The starting design is a 64-residue minibinder that lays two helices against a mostly helical patch of COP9 signalosome complex subunit 8, from the fungal family Cunninghamellaceae.

Target sequence, possibly a single domain: MIDAYITEKDYTGLLNACEEYELKYDTLMTPILPLTQVYTAYLGSYIIADDLHSARFLRKRMLIKAETHQWALETETETMWQVCAALWKTDYNAAYHFLNDPTHWSTLITPMISDILESIRERVVLLLAKAYTTITMDNVISYFGMQEQDVVQALSTKGWTYDSTTKTFTTKKLGTYDDPGD

Starting design: MSDEEKKAIGKLEIEWAVAAMKKAKERWKNAETLIRFIKSALDALLPDELKEEFEKKYKEVLSE

Predicted complex (target, then binder):
């Protein structure tokens, strides 16, 4: 179930499946998967959907349920929650600290981490392009969680230009110009 | 924590719950049950003086 959605990169489908599974869980006589083993992918799906409000309330529900049933929540779930909490605070360094260490993530979740990273970076590109015409490497690097050379390459593919003498990017706003009728 | 601080935090939590409920409603045809789950989770934690305000906003989300 979860592994098929991640393999196909169908995170909308994964999120819907996780939500439906949570809703029906208490009616299942013999659940195929403990709900505690769904929570990591469920939280990660909300990050990809850019829906941290829902992730926050999922956290409240999982804590209530774990207390009520005396469930042990997985360490991987706690780590994914720390990513959510960091993003809620806009603390990208903290988020990347967890995301970039492969020892945190199971073989099931590891492919999803790459897609979470791309999702966060895509949103950051749009945010920074709206906020700045120019921005220095020093002010941008923490938003991407990668080495300077890789940041230059990634932003170049988004149409930004880089002046290595001043260490300054010129941003490019995508989609803000190109809709005079469609 | 003072009563004023608890009330201020509770009002933020209501705003965040409403945002989550609206996102669920936009995304998912079976959202009503998830919205009830969000409502129940916050009701368990919310100061009594804010529960009527949250009930009103919850009903507005369901009616939109």

On the binder's first helix, W16 nestles among target H53, R56, F57 and W88, while E13 and R27 form salt bridges on either side. Binder W28, in the connecting loop, rests on target E19, E20 and L23, and the second helix covers target L23, F57 and R61.

All structures and binding effects here are computed, not measured, and may be mistaken. Each trial makes one replacement in the incumbent, the best design so far.

## Trial 1: A17->Q

Binder A17 sits against target F57. Is binding preserved, improved or reduced following A17->Q?

Prediction: Greatly reduced. The variant has no reliable placement on the target, probably because glutamine is too long and polar for this spot beside the ring. The starting design stays.

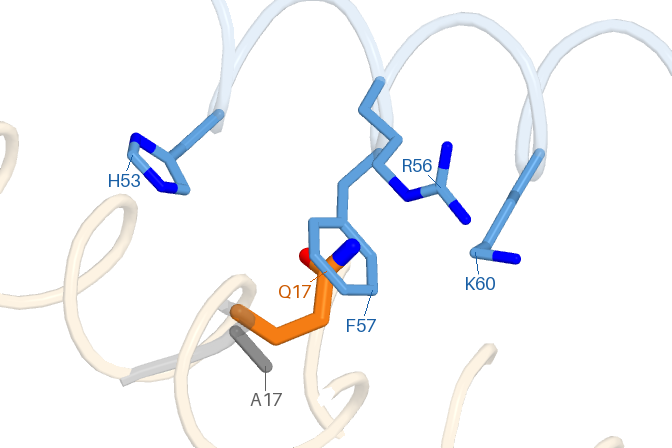
A17->Q laid onto the earlier pose near target H53, R56, F57 and K60, with the old side chain gray, the new one orange and target residues blue. Throughout, dashed lines are the polar contacts of just the one model drawn; the text goes by what most predictions agree on, which may be fewer bonds.

## Trial 2: K23->R

Binder K23 leans on target D51. What does K23->R do to binding?

Prediction: It enhances binding greatly. Arginine keeps the D51 contact and adds hydrogen bonds to the backbone of target A49 and D50. Its broad guanidinium group, rich in donors, likely reaches carbonyls that lysine misses. This variant becomes the incumbent.

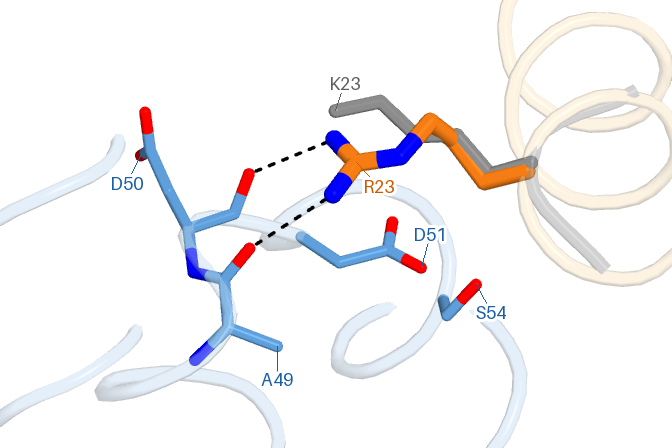
K23->R beside target A49, D50, D51 and S54.

## Trial 3: I38->Y

Binder I38 presses on target F57. How is binding affected by I38->Y?

Prediction: Very negatively, with no convincing complex. Aromatic rings can pair well, but this space seems to fit a compact aliphatic group better. I38 stays.

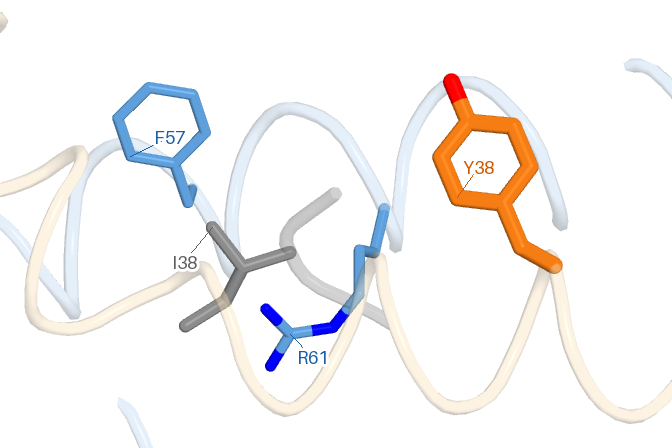
I38->Y superimposed on the earlier pose, with target F57 and R61.

## Trial 4: R27->W

Binder R27 touches target L15 and forms salt bridges with target E19 and D51. Briefly: R27->W and binding?

Prediction: Impairs it severely, and the pose becomes uncertain. Tryptophan has no charge to offer those carboxylates, and its rigid rings may crowd them. R27 stays.

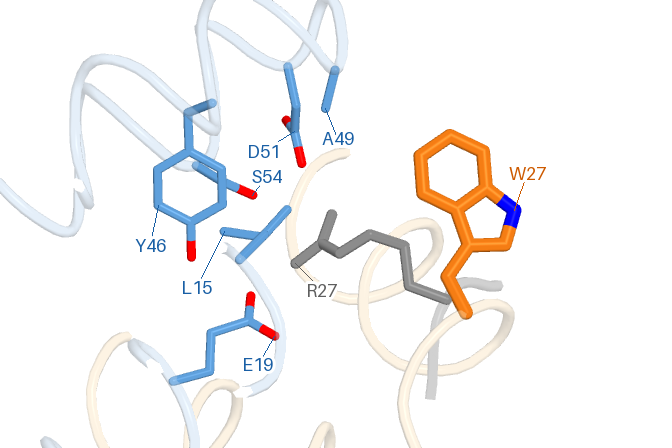
R27->W on the earlier pose, among target L15, E19, Y46, A49, D51 and S54.

## Trial 5: L45->D

In the incumbent, binder L45 lies against target K60. Does L45->D preserve, improve or reduce binding?

Prediction: Reduces it sharply, leaving no dependable binding mode. An acid near lysine sounds attractive, but leucine may be covering the lysine's hydrocarbon stem and supporting the binder's helix, jobs aspartate does poorly. L45 stays.

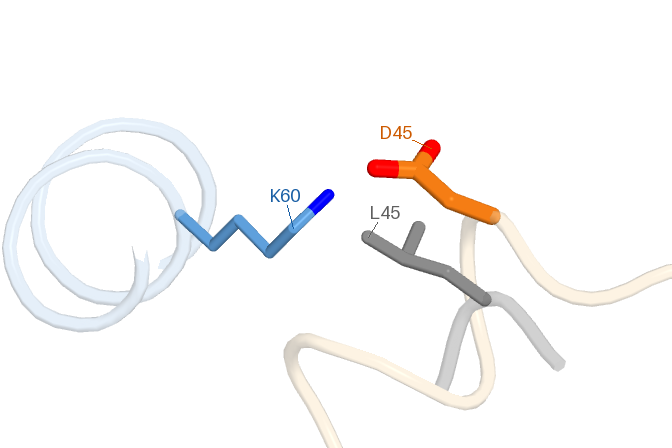
L45->D next to target K60.

## Trial 6: L34->P

Binder L34 now contacts target E19 and L23. What does L34->P do to binding?

Prediction: It impairs binding badly, and the binder finds no clear seat. Proline removes much of the nonpolar surface and may also distort the second helix. The incumbent stands.

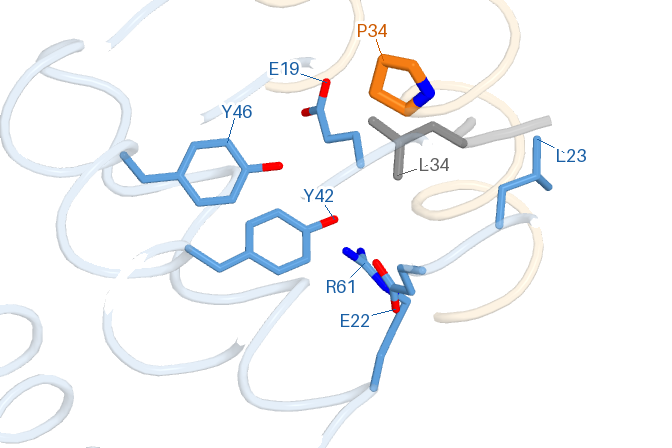
L34->P with target E19, E22, L23, Y42, Y46 and R61.

## Trial 7: E13->S

Binder E13 forms salt bridges with target R56 and K60. How does E13->S affect binding?

Prediction: Very negatively. The arrangement of the two proteins is left in doubt, presumably because short, neutral serine cannot pair with those positive charges. E13 stays.

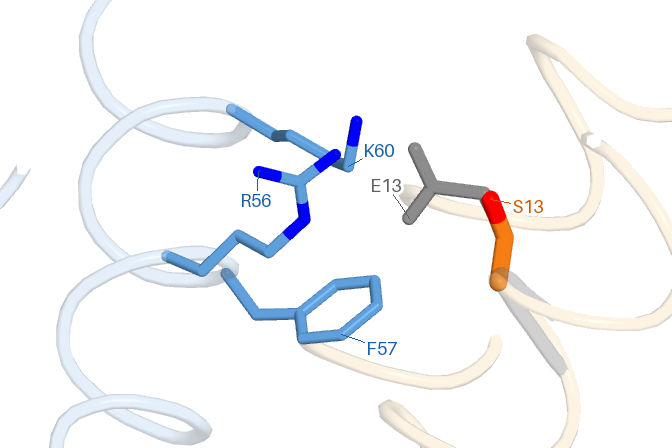
E13->S overlaid on the earlier pose, facing target R56, F57 and K60.

## Trial 8: R27->Y

Binder R27 still links target E19 and D51 beside target L15. In short: R27->Y and binding?

Prediction: Weakens it greatly, with no trustworthy pose. Tyrosine can donate a hydrogen bond, but like tryptophan it is neutral and bulky. Together the two suggest that this acidic site wants a flexible cation. R27 is kept.

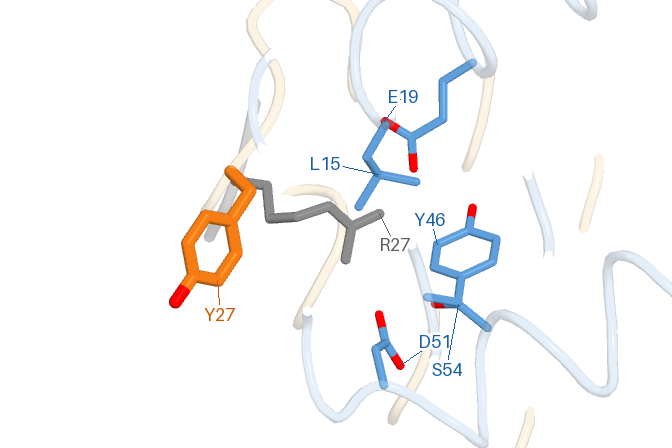
R27->Y on the earlier pose, with target L15, E19, Y46, D51 and S54.

## Trial 9: E13->Y

Binder E13 remains paired with target R56 and K60. Is binding preserved, improved or reduced after E13->Y?

Prediction: Much reduced, and the docking is unresolved. Tyrosine has the reach that serine lacks yet also falls far short, which points to the missing negative charge. E13 is kept.

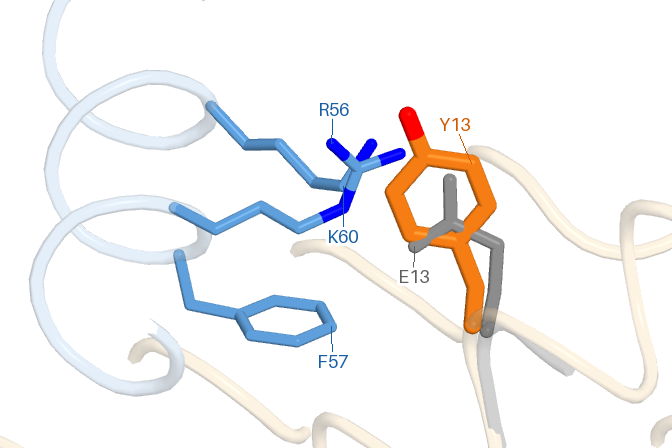
E13->Y laid onto the earlier pose near target R56, F57 and K60.

## Trial 10: L34->E

Binder L34 rests against target E19 and L23. What does L34->E do to binding?

Prediction: It impairs binding heavily, with no settled complex. Glutamate suits a helix, but would put negative charge beside a target acid and a target leucine. As with proline, the loss of leucine's nonpolar packing likely matters. L34 stays.

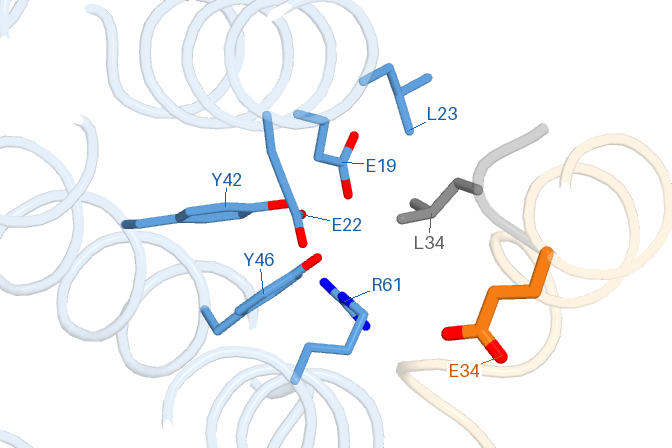
L34->E on the earlier pose, among target E19, E22, L23, Y42, Y46 and R61.

## Trial 11: A20->I

Binder A20 tucks against target H53 and S54. How is binding affected by A20->I?

Prediction: Strongly for the worse, with no credible placement. The helices appear to approach so closely that a branched side chain would push them apart. A20 stays.

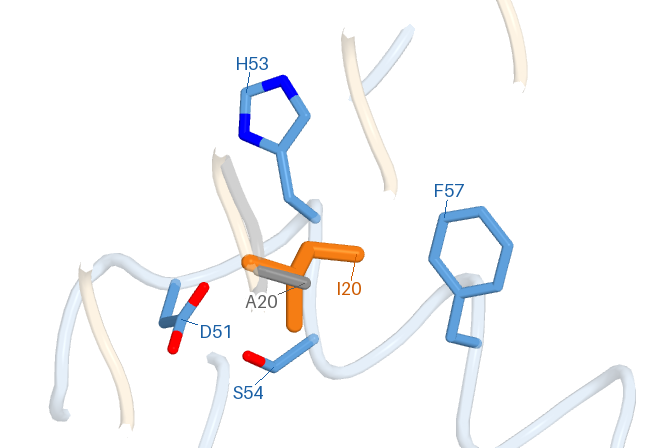
A20->I superimposed on the earlier pose, with target D51, H53, S54 and F57.

## Trial 12: L42->M

Binder L42 also meets target F57. Briefly: L42->M and binding?

Prediction: Impairs it greatly, and the pose is no longer secure. Leucine's branched shape may fit better than flexible methionine, though the contacts hardly explain so large an effect from so mild a replacement. L42 stays.

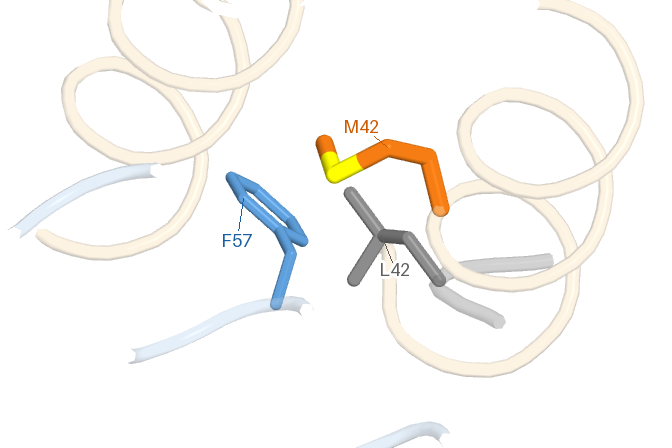
L42->M beside target F57.

## Trial 13: R23->E

Binder R23 touches target D51 and hydrogen-bonds to the backbone of target A49 and D50. Does R23->E preserve, improve or reduce binding?

Prediction: Reduces it steeply, with no firm pose. Glutamate cannot donate those hydrogen bonds and is probably repelled by the aspartates. Arginine stays, ahead of both lysine and glutamate.

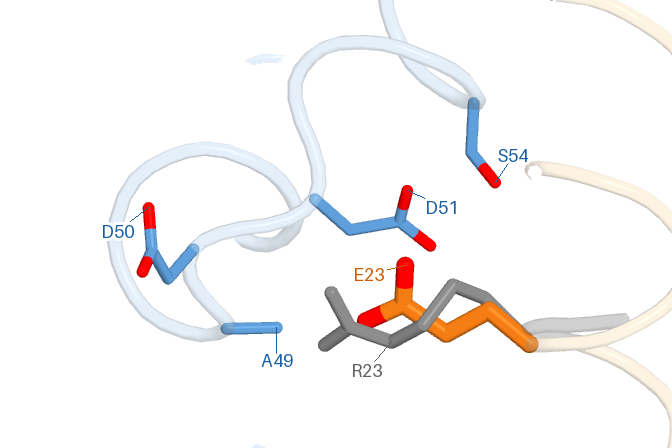
R23->E overlaid on the earlier pose, facing target A49, D50, D51 and S54.

## Trial 14: T33->S

Binder T33 sits against target L23. What does T33->S do to binding?

Prediction: It impairs binding greatly. Serine still touches L23, but binder R27 loses its salt bridge to target D51, and binder L34 loses contact with L23. A small shift of the binder may be responsible, though the local contact does not explain it. T33 stays.

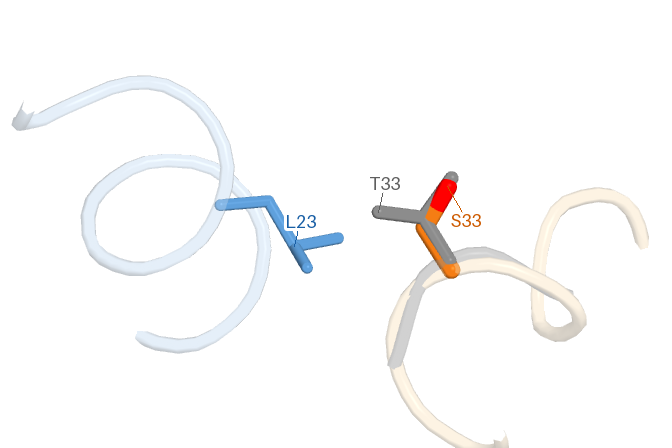
T33->S next to target L23.

## Trial 15: D43->L

Binder D43, on the second helix, has no lasting contact with the target. How is binding affected by D43->L?

Prediction: Positively, by a clear margin. Leucine makes no lasting contact either, so the interface offers no explanation. It favors a helix more than aspartate does and may steady the binder. The new incumbent carries R23 and L43.

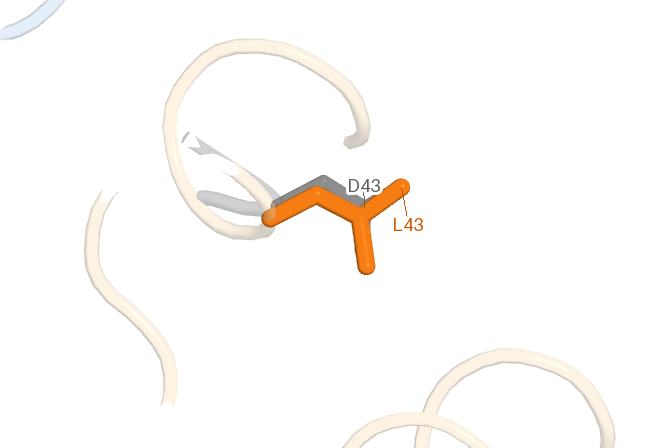
D43->L, with no target residue near enough to draw.

## Trial 16: A41->G

Binder A41 only grazes target K60, R61 and I64. In short: A41->G and binding?

Prediction: Weakens it severely, leaving the placement doubtful. Glycine gives up the methyl group and may loosen a helix that carries several interface residues. A41 stays.

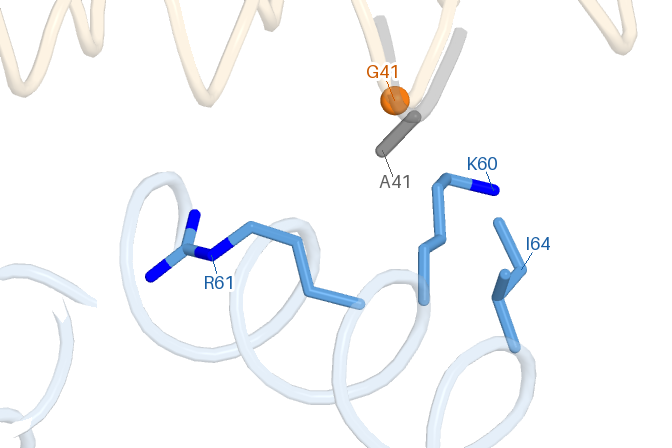
A41->G near target K60, R61 and I64.

## Trial 17: E64->Q

Binder E64, at the chain's end, makes no persistent target contact. Is binding preserved, improved or reduced following E64->Q?

Prediction: Greatly reduced. Glutamine likewise stays clear of the target, while binder W28 loses a contact with target N16. These contacts do not account for a drop this large. E64 stays.

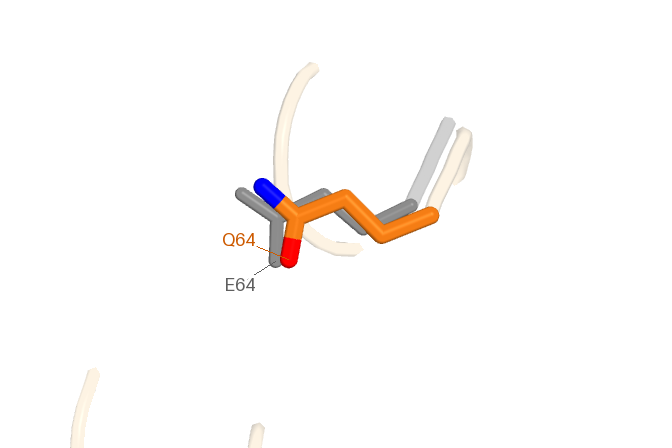
E64->Q, with no target residue within drawing range.

## Trial 18: T33->D

Binder T33 still lies against target L23. What does T33->D do to binding?

Prediction: It leaves binding about unchanged. Aspartate keeps the L23 contact, binder A41 gains a firmer one with target R61, and binder L34 parts from L23. Serine also cost that L34 contact, so its much poorer result may owe more to the broken R27 salt bridge, which survives here. Threonine's methyl group seems dispensable, but the incumbent keeps T33.

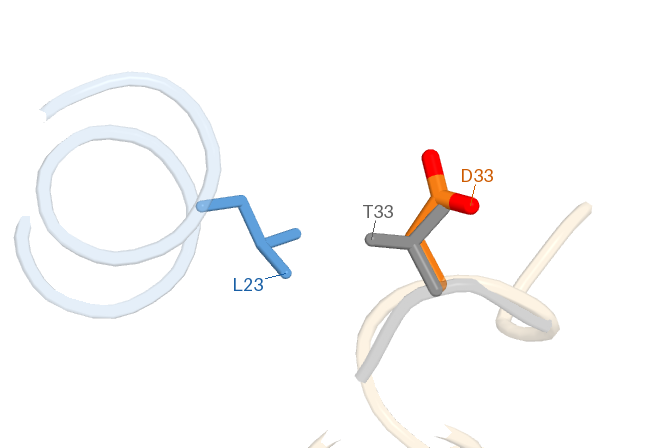
T33->D beside target L23.

## What this target wants

The best design carries K23->R and D43->L, with a confidently modelled interface and far better predicted binding than the start.

Final design: MSDEEKKAIGKLEIEWAVAAMKRAKERWKNAETLIRFIKSALLALLPDELKEEFEKKYKEVLSE

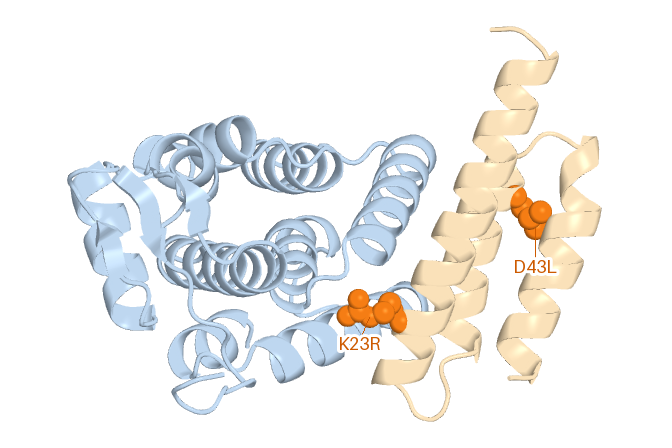
The final complex, with the target pale blue, the binder pale orange and the side chains that differ from the start as orange spheres.

The predictions favor matched charges around a snug nonpolar center. Binder position 13 wants glutamate facing target R56 and K60. Position 27 wants arginine between target E19 and D51, and position 23 wants arginine to reach the backbone of target A49 and D50.

In the center, they favor small alanines at binder positions 17 and 20, I38 and L42 against target F57, and L34 against target E19 and L23. Binder W16, W28 and F37 supply broad aromatic contacts, though no trial tests them. At the margins, A41 and L45 are worth keeping, and position 33 accepts threonine or aspartate but does poorly with serine. Away from the target, L43 and E64 are preferred for reasons the contacts leave open.

They weigh against neutralizing or reversing the paired charges, adding bulk at close contacts, swapping interface leucines for acids, and putting proline or glycine in the second helix. Even a conservative replacement can carry a large predicted cost.